The target is the phosphate uptake regulator PhoU from Corynebacterium: MRTAYRDTLNNFANDIVELSDTVHQVMDLASQALLAQPEAAQEPAAQAVARTEDLNLIRERSEARAFELLALEGPVASELRQVVSSIYIVEDFTRMAALATHIATAVLRRSPERVVPESVTPDFARLAELVDDMAQQTNAILKDPAGGIDTAINDDDDAVDKLNATLLALTTADDWAHGSRAAVDVAMLARYYERYADHCVNVCARIVFLATGKLPEGFLSSQFNID

The starting binder is a nanobody, numbered sequentially along its chain: EVQLVESGGGLVQPGGSLRLSCAASGFTFSSYFMSWVRQAPGKGLEWIGRIWSSGLATYNPSLKSLVTISRDNSKNTLYLQMNSLRAEDTATYYCATRVFERGGPPRDYWGQGTTVTVSS

This is the structural model for those sequences.
Amino acid sequence: MRTAYRDTLNNFANDIVELSDTVHQVMDLASQALLAQPEAAQEPAAQAVARTEDLNLIRERSEARAFELLALEGPVASELRQVVSSIYIVEDFTRMAALATHIATAVLRRSPERVVPESVTPDFARLAELVDDMAQQTNAILKDPAGGIDTAINDDDDAVDKLNATLLALTTADDWAHGSRAAVDVAMLARYYERYADHCVNVCARIVFLATGKLPEGFLSSQFNID
Amino acid sequence: EVQLVESGGGLVQPGGSLRLSCAASGFTFSSYFMSWVRQAPGKGLEWIGRIWSSGLATYNPSLKSLVTISRDNSKNTLYLQMNSLRAEDTATYYCATRVFERGGPPRDYWGQGTTVTVSS
Repeated sequence: MRTAYRDTLNNFANDIVELSDTVHQVMDLASQALLAQPEAAQEPAAQAVARTEDLNLIRERSEARAFELLALEGPVASELRQVVSSIYIVEDFTRMAALATHIATAVLRRSPERVVPESVTPDFARLAELVDDMAQQTNAILKDPAGGIDTAINDDDDAVDKLNATLLALTTADDWAHGSRAAVDVAMLARYYERYADHCVNVCARIVFLATGKLPEGFLSSQFNID
Repeated sequence: EVQLVESGGGLVQPGGSLRLSCAASGFTFSSYFMSWVRQAPGKGLEWIGRIWSSGLATYNPSLKSLVTISRDNSKNTLYLQMNSLRAEDTATYYCATRVFERGGPPRDYWGQGTTVTVSS
């Protein structure tokens, strides 16, 4: 039982690395589509949507392994921590994949028209750079969970929040010159980046919890702060 | 076949300027970001910046005042302008991209690099 449990957990860890890489590749393609000239946007957007099929296969395999961990007899406290964390990690990546796909399909739906006005394209380029940095930090934590979470990922998440607030303020300003459809698109897309970033933080905290049994300071309050 | 070929490296005096080029072929250049990366002798890779297909560039904060990245999608060419060069800017400079081809995994492609030496 303990050898079979360890083998399943190792296979799950490999699946999580592959899932993380694939989700971030879909997000990278979605950002490239959003930030392309309209005539060049369809290729990266279509590839992001097509890559979702590979992502679904990895997710299904990861879910199956998480259930295998639950089915094994007599998990000790650390093994139960690993099973619970595994389920939540797969869920976070599932949400992140959906958000990245929504960005790509928004581009396809508006093609050959631009989704966001040129005036805010620099802001979306900044959002894309921030989530790419967060993806790199997620990969570092996957490789060394015992090292814990650096404050850098929280700084990136804070920067995403500030930029989302700035974009929302622009879309509601009296001098917004781009019409209500563009305002809705900008607000929705900025929200997708913000939610993606939130899930990156959650994934990293859960990976550390999986490895060490400790949650970062303030993590539980952030998870339950509905107001 | 994806190919990236850097050019424009060479010897330059401190305080000088240099413009590097990267000629790209074998993929839809106008759809993908491009990156510049450098490696000083005996050191690791250092990211310089990224330019999105729209022409918007983001930079390593420590290098932002020294470099400008641009691209010409009609010529499939990426550029790196470097100013006020110092001895510590001596490195091999690479352009890179990630291409997502139909039916295959994404691949990172790098040029062979062009060497810049800053010396009196």

All structures and outcomes here are computed rather than measured, with each effect judged by comparing predicted interfaces.

## Variant 1

Binder Ser31, in CDR1, hydrogen-bonds to the backbone of target Ala40. In which direction does S31K push binding?

Result: Downward, by prediction, so the starting design remains the parent sequence. The model finds no reliable pose, perhaps because long lysine cannot reproduce serine's short-range bond.

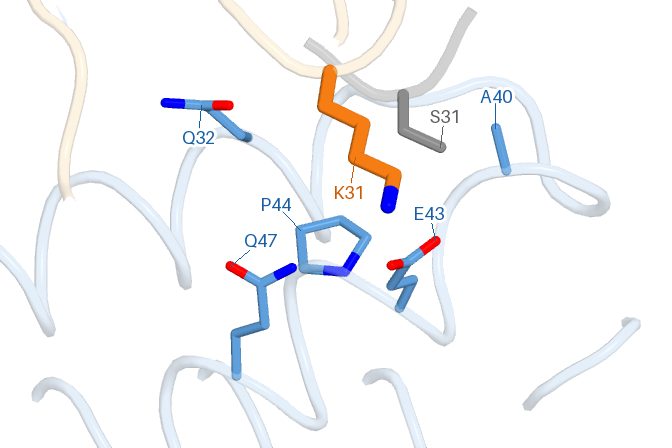
S31K is shown with the old side chain gray, the new one orange, and target Gln32, Ala40, Glu43, Pro44 and Gln47 blue. Each close-up shows one of several predicted models, with close polar atoms joined by dashes; the text counts only contacts that most of the models share.

## Variant 2

Binder Ser54, in CDR2, hydrogen-bonds to the backbone of target Leu35 through both its hydroxyl and its backbone. How does S54Y affect the bound state?

Result: The modelled bound state is destabilised, and its geometry is uncertain. A large, rigid ring may not fit here.

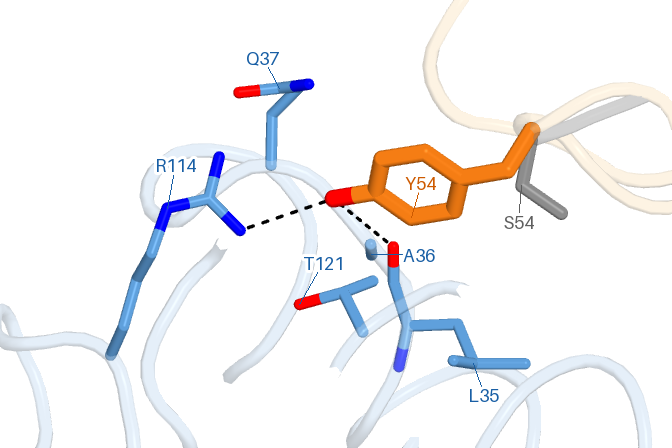
S54Y is shown with target Leu35, Ala36, Gln37, Arg114 and Thr121, the parent overlaid on the variant's pose.

## Variant 3

S31D puts an acid in place of the binder hydroxyl that bonds to target Ala40. Does affinity improve?

Result: No, predicted affinity drops, and no dependable pose emerges. Aspartate probably cannot replace serine as a hydrogen-bond donor.

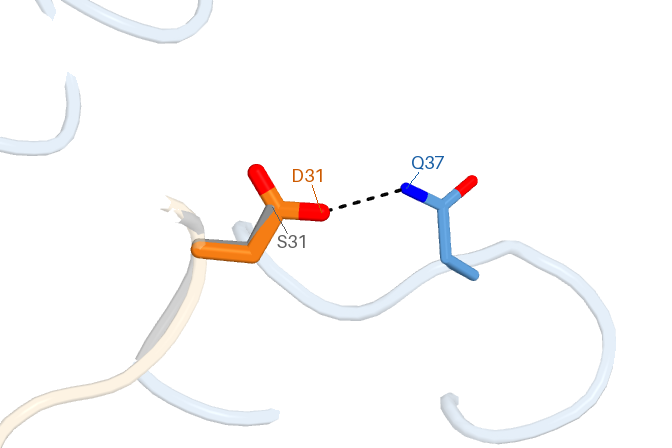
S31D is shown in overlay with target Gln37.

## Variant 4

In CDR2, binder Arg50 forms salt bridges with target Glu129 and Asp132, while binder Trp52 lies against target Ser31, Gln32, Leu35, Ala125 and Ala128. Which way does R50N+W52P move binding?

Result: Predicted binding falls, with no trustworthy pose. Losing the charge pairing or the broad aromatic surface could each be responsible.

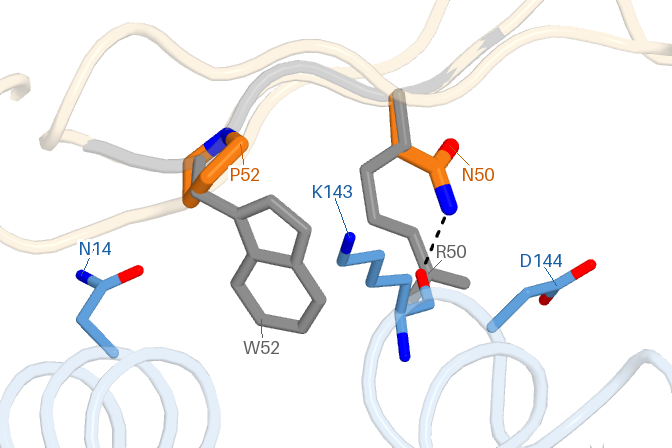
R50N+W52P is shown in overlay with target Asn14, Lys143 and Asp144.

## Variant 5

Binder Thr58, in CDR2, touches and hydrogen-bonds to target Glu129. How would you characterise the impact of T58F?

Result: The complex is predicted to be less stable, and its arrangement is unclear. Phenylalanine has no hydroxyl to offer the acid, which may explain the loss.

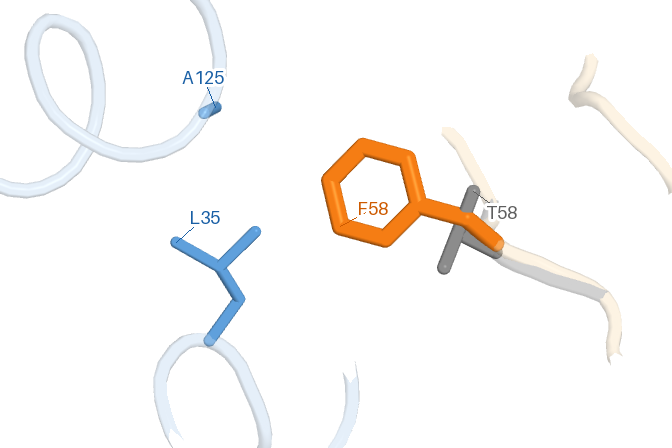
T58F is shown in overlay with target Leu35 and Ala125.

## Variant 6

Binder Ser30, in CDR1, grazes target Ala40, and binder Phe100, in CDR3, rests on target Gln25 and Leu29. Does S30N+F100N improve affinity?

Result: Yes, predicted affinity improves, and both edits enter the parent sequence. Asn30 still only grazes Ala40, and Asn100 rests on Leu29 alone. These contacts do not explain the gain, and neither edit can be credited separately.

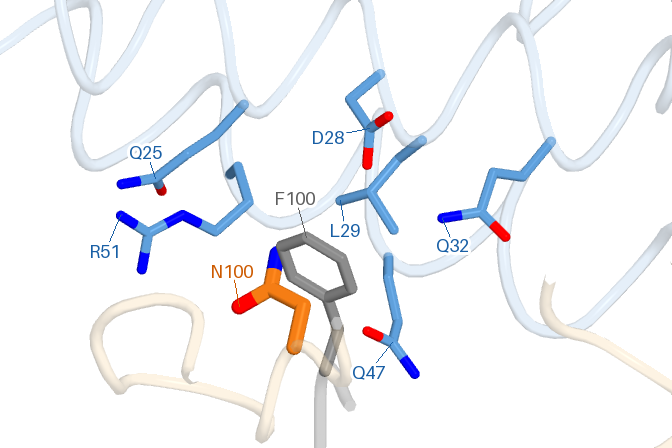
F100N is shown with target Gln25, Asp28, Leu29, Gln32, Gln47 and Arg51.

## Variant 7

Binder Thr28, in CDR1, touches and hydrogen-bonds to target Glu43, and binder Pro106, in CDR3, sits against target Gln25. In which direction does T28R+P106K push binding?

Result: Sharply downward in the model, which cannot place the binder reliably. The cause may be the loss of threonine's bond, proline's rigidity or both.

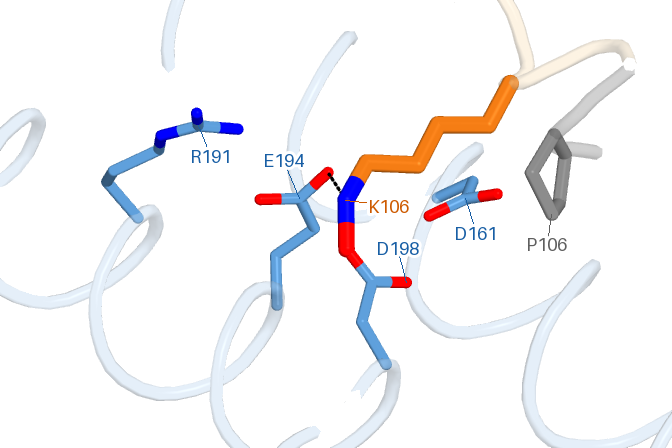
P106K is shown in overlay with target Asp161, Arg191, Glu194 and Asp198.

## Variant 8

Binder Ser53, in CDR2, lightly brushes target Leu35, Ala36 and Gln37. What does S53D do to the bound state?

Result: The computed bound state is greatly destabilised and has no convincing pose. A charge may be costly to bury against this uncharged stretch.

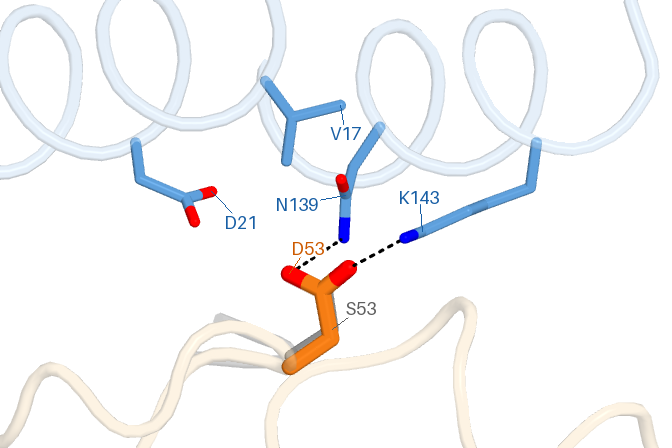
S53D is shown in overlay with target Val17, Asp21, Asn139 and Lys143.

## Variant 9

Binder Phe33, in CDR1, leans on target Gln32 and makes a backbone hydrogen bond to it. Does F33N raise affinity?

Result: No, expected affinity drops steeply, and the pose is uncertain. Asparagine could make the same backbone bond, so the ring's packing is probably what matters.

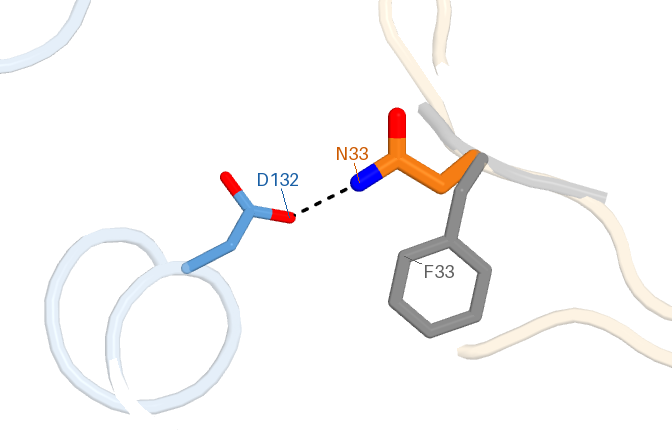
F33N is shown in overlay with target Asp132.

## Variant 10

In the current parent sequence, binder Ser54 hydrogen-bonds to the backbone of target Leu35. Which way does S54I move binding?

Result: Upward, by prediction, and S54I joins the parent sequence. Ile54 bonds backbone to backbone with Leu35 and nestles against target Leu35, Ala36, Arg114 and Thr121. Binder Ser53 also gains a hydrogen bond to the backbone of target Gln37. Isoleucine seems to fill a space that serine leaves open and tyrosine fits poorly.

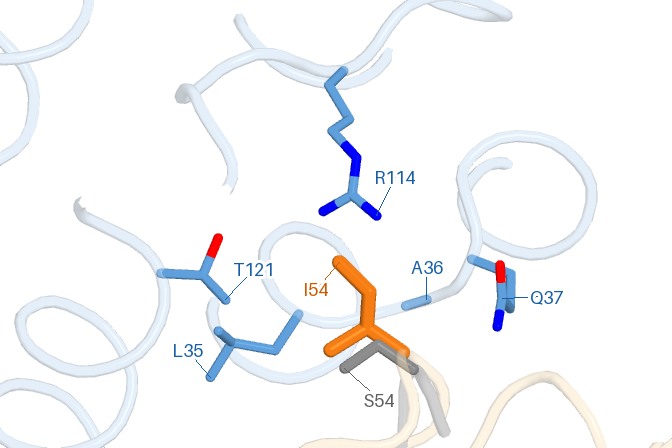
S54I is shown with target Leu35, Ala36, Gln37, Arg114 and Thr121.

## Variant 11

Binder Ser31 now touches target Pro44 as well as bonding to target Ala40. How would you characterise the impact of S31E?

Result: The modelled complex is much less stable, with no credible pose. Like aspartate, glutamate lacks the hydroxyl that this site appears to need.

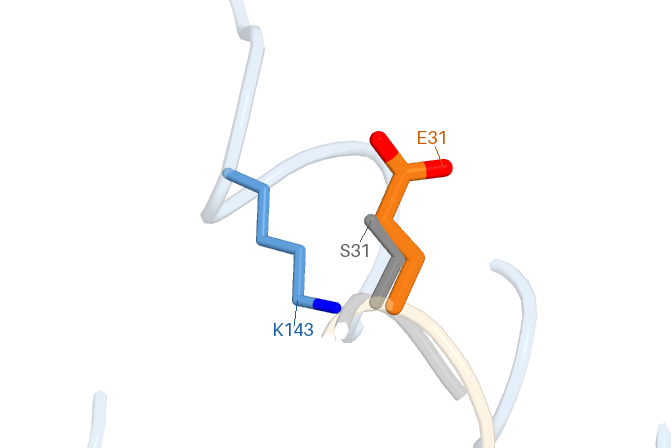
S31E is shown in overlay with target Lys143.

## Variant 12

Binder Asn100 now makes only glancing contact with target Leu29 and Gln47. Does N100F improve affinity?

Result: Yes, predicted affinity improves greatly, and phenylalanine returns to the parent sequence. Phe100 covers target Gln25, Asp28 and Leu29, and its backbone bonds to target Gln47. Binder Tyr32 gains contact with target Pro44, and the backbone of binder Glu101 bonds to target Arg51.

The ring probably covers this helical surface better than asparagine does. The earlier gain from S30N+F100N may therefore have come despite losing the ring, although position 54 has also changed since then.

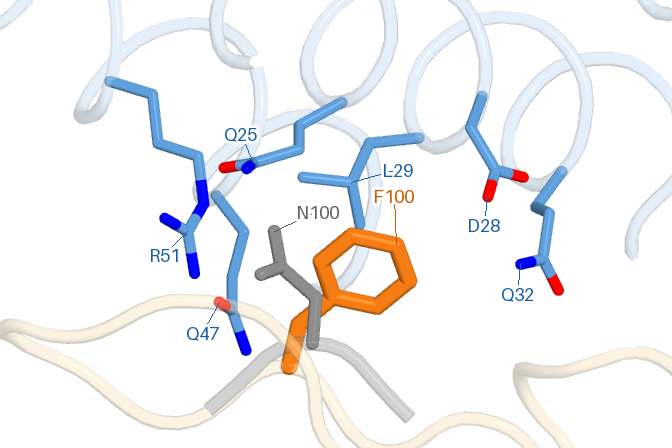
N100F is shown with target Gln25, Asp28, Leu29, Gln32, Gln47 and Arg51.

## Variant 13

Binder Trp52 spans target Ser31, Gln32, Leu35 and Ala128. In which direction does W52E push binding?

Result: Far downward, by prediction, leaving the pose unresolved. Glutamate likely fails to cover this partly hydrophobic patch and may be repelled by nearby target acids.

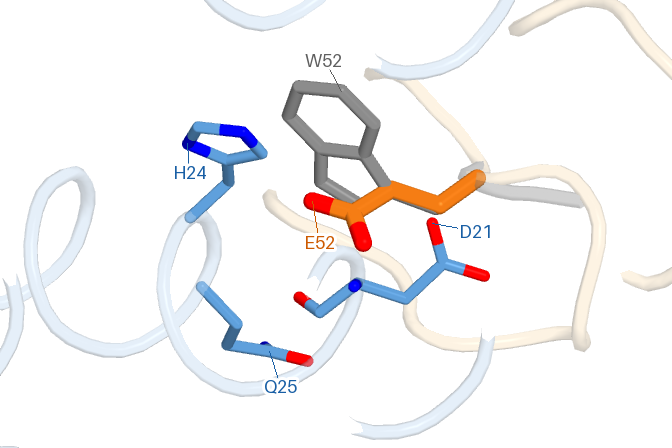
W52E is shown in overlay with target Asp21, His24 and Gln25.

## Variant 14

Binder Ser31 bonds to target Ala40 and touches target Pro44, while binder Glu101, in CDR3, bonds through its backbone to target Arg51. How does S31G+E101Y affect the bound state?

Result: The predicted bound state is strongly destabilised. Gly31 only skims target Gln32, Ala36, Ala40 and Pro44, while Tyr101 keeps the backbone bond. Binder Ser53 gains a backbone bond to target Gln37, but target Glu43 loses its packing with binder Thr28 and its hydrogen bond with binder Tyr32. This suggests a loosened CDR1, though neither edit is tested alone.

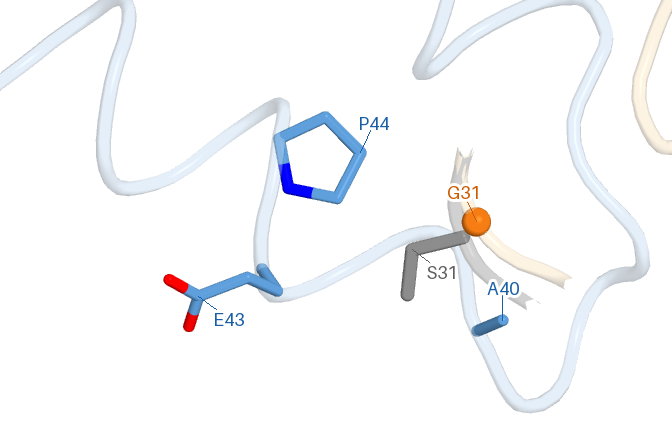
S31G is shown with target Ala40, Glu43 and Pro44.

## Variant 15

S31R puts a long, positive side chain where the binder's serine meets target Ala40 and Pro44. Does affinity improve?

Result: No, computed affinity drops sharply. Arg31 lies against target Glu43, and binder Trp47 gains contact with target Glu129. However, binder Thr28 loses its hold on Glu43, and binder Tyr32 no longer rests on target Gln32. Arginine appears to reach the acid at its neighbours' expense.

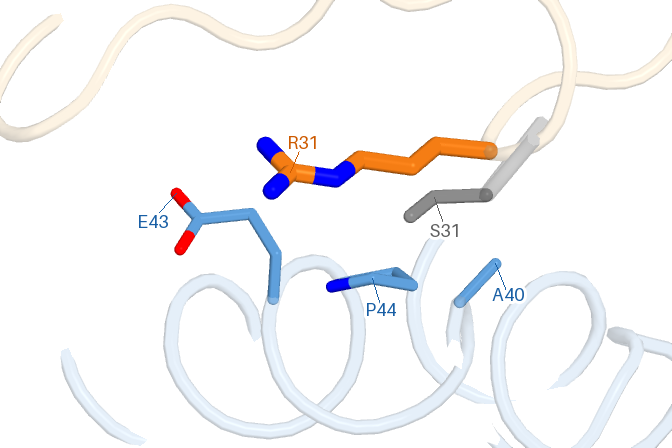
S31R is shown with target Ala40, Glu43 and Pro44.

## Variant 16

S31L gives the binder a hydrophobic side chain in place of the serine contacting target Ala40 and Pro44. Which way does binding move?

Result: Steeply downward in the model, and the pose shifts. Leu31 touches Ala40 without the hydrogen bond. Binder Thr28 again lets go of target Glu43, as binder Tyr32 does of target Gln32. Packing alone apparently cannot replace serine's small polar anchor.

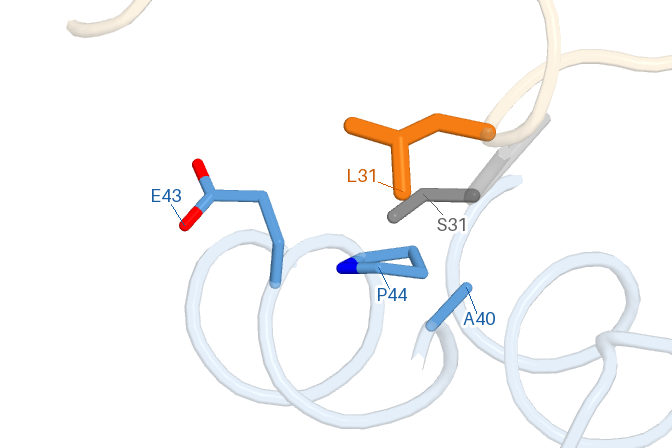
S31L is shown with target Ala40, Glu43 and Pro44.

## The design and its target

The best design carries S30N+S54I and is predicted to bind far better than the start: EVQLVESGGGLVQPGGSLRLSCAASGFTFNSYFMSWVRQAPGKGLEWIGRIWSIGLATYNPSLKSLVTISRDNSKNTLYLQMNSLRAEDTATYYCATRVFERGGPPRDYWGQGTTVTVSS

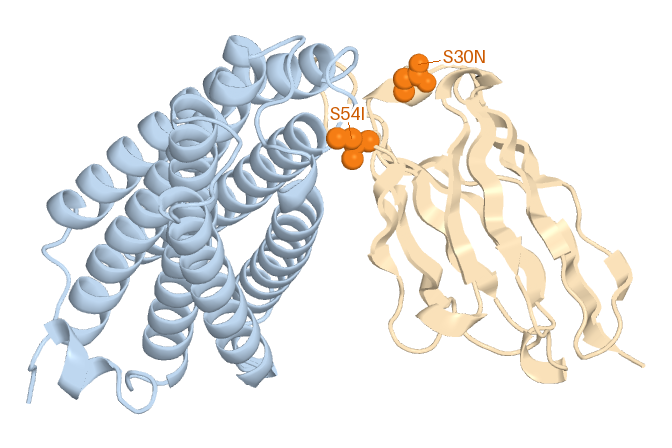
The whole final complex is shown with the target pale blue, the binder pale orange and the side chains changed by S30N+S54I as orange spheres.

In the binder's CDR1, the predictions favor a small hydrogen-bond donor at position 31, facing the backbone of target Ala40. Serine outranks lysine, arginine, aspartate, glutamate and leucine there. Around it, binder Thr28 and Tyr32 offer hydroxyls to target Glu43, and aromatic Phe33 rests on target Gln32.

In CDR2, they favor a broad aromatic at position 52 and a branched hydrophobic residue at 54, both against target Leu35, with a small, neutral serine between them. Positive Arg50 pairs with target Glu129 and Asp132, and Thr58 adds a hydrogen bond to Glu129.

In CDR3, they favor a ring at position 100 over target Gln25, Asp28 and Leu29. Binder Arg98, never varied here, forms a salt bridge with Asp28, and binder Pro106 touches Gln25.

The predictions argue against acids at binder positions 31, 52 and 53, bulky rings at 54 and 58, and removing the rings at 33 and 52. They favor adding packing where there is room while preserving the short hydrogen bonds nearby.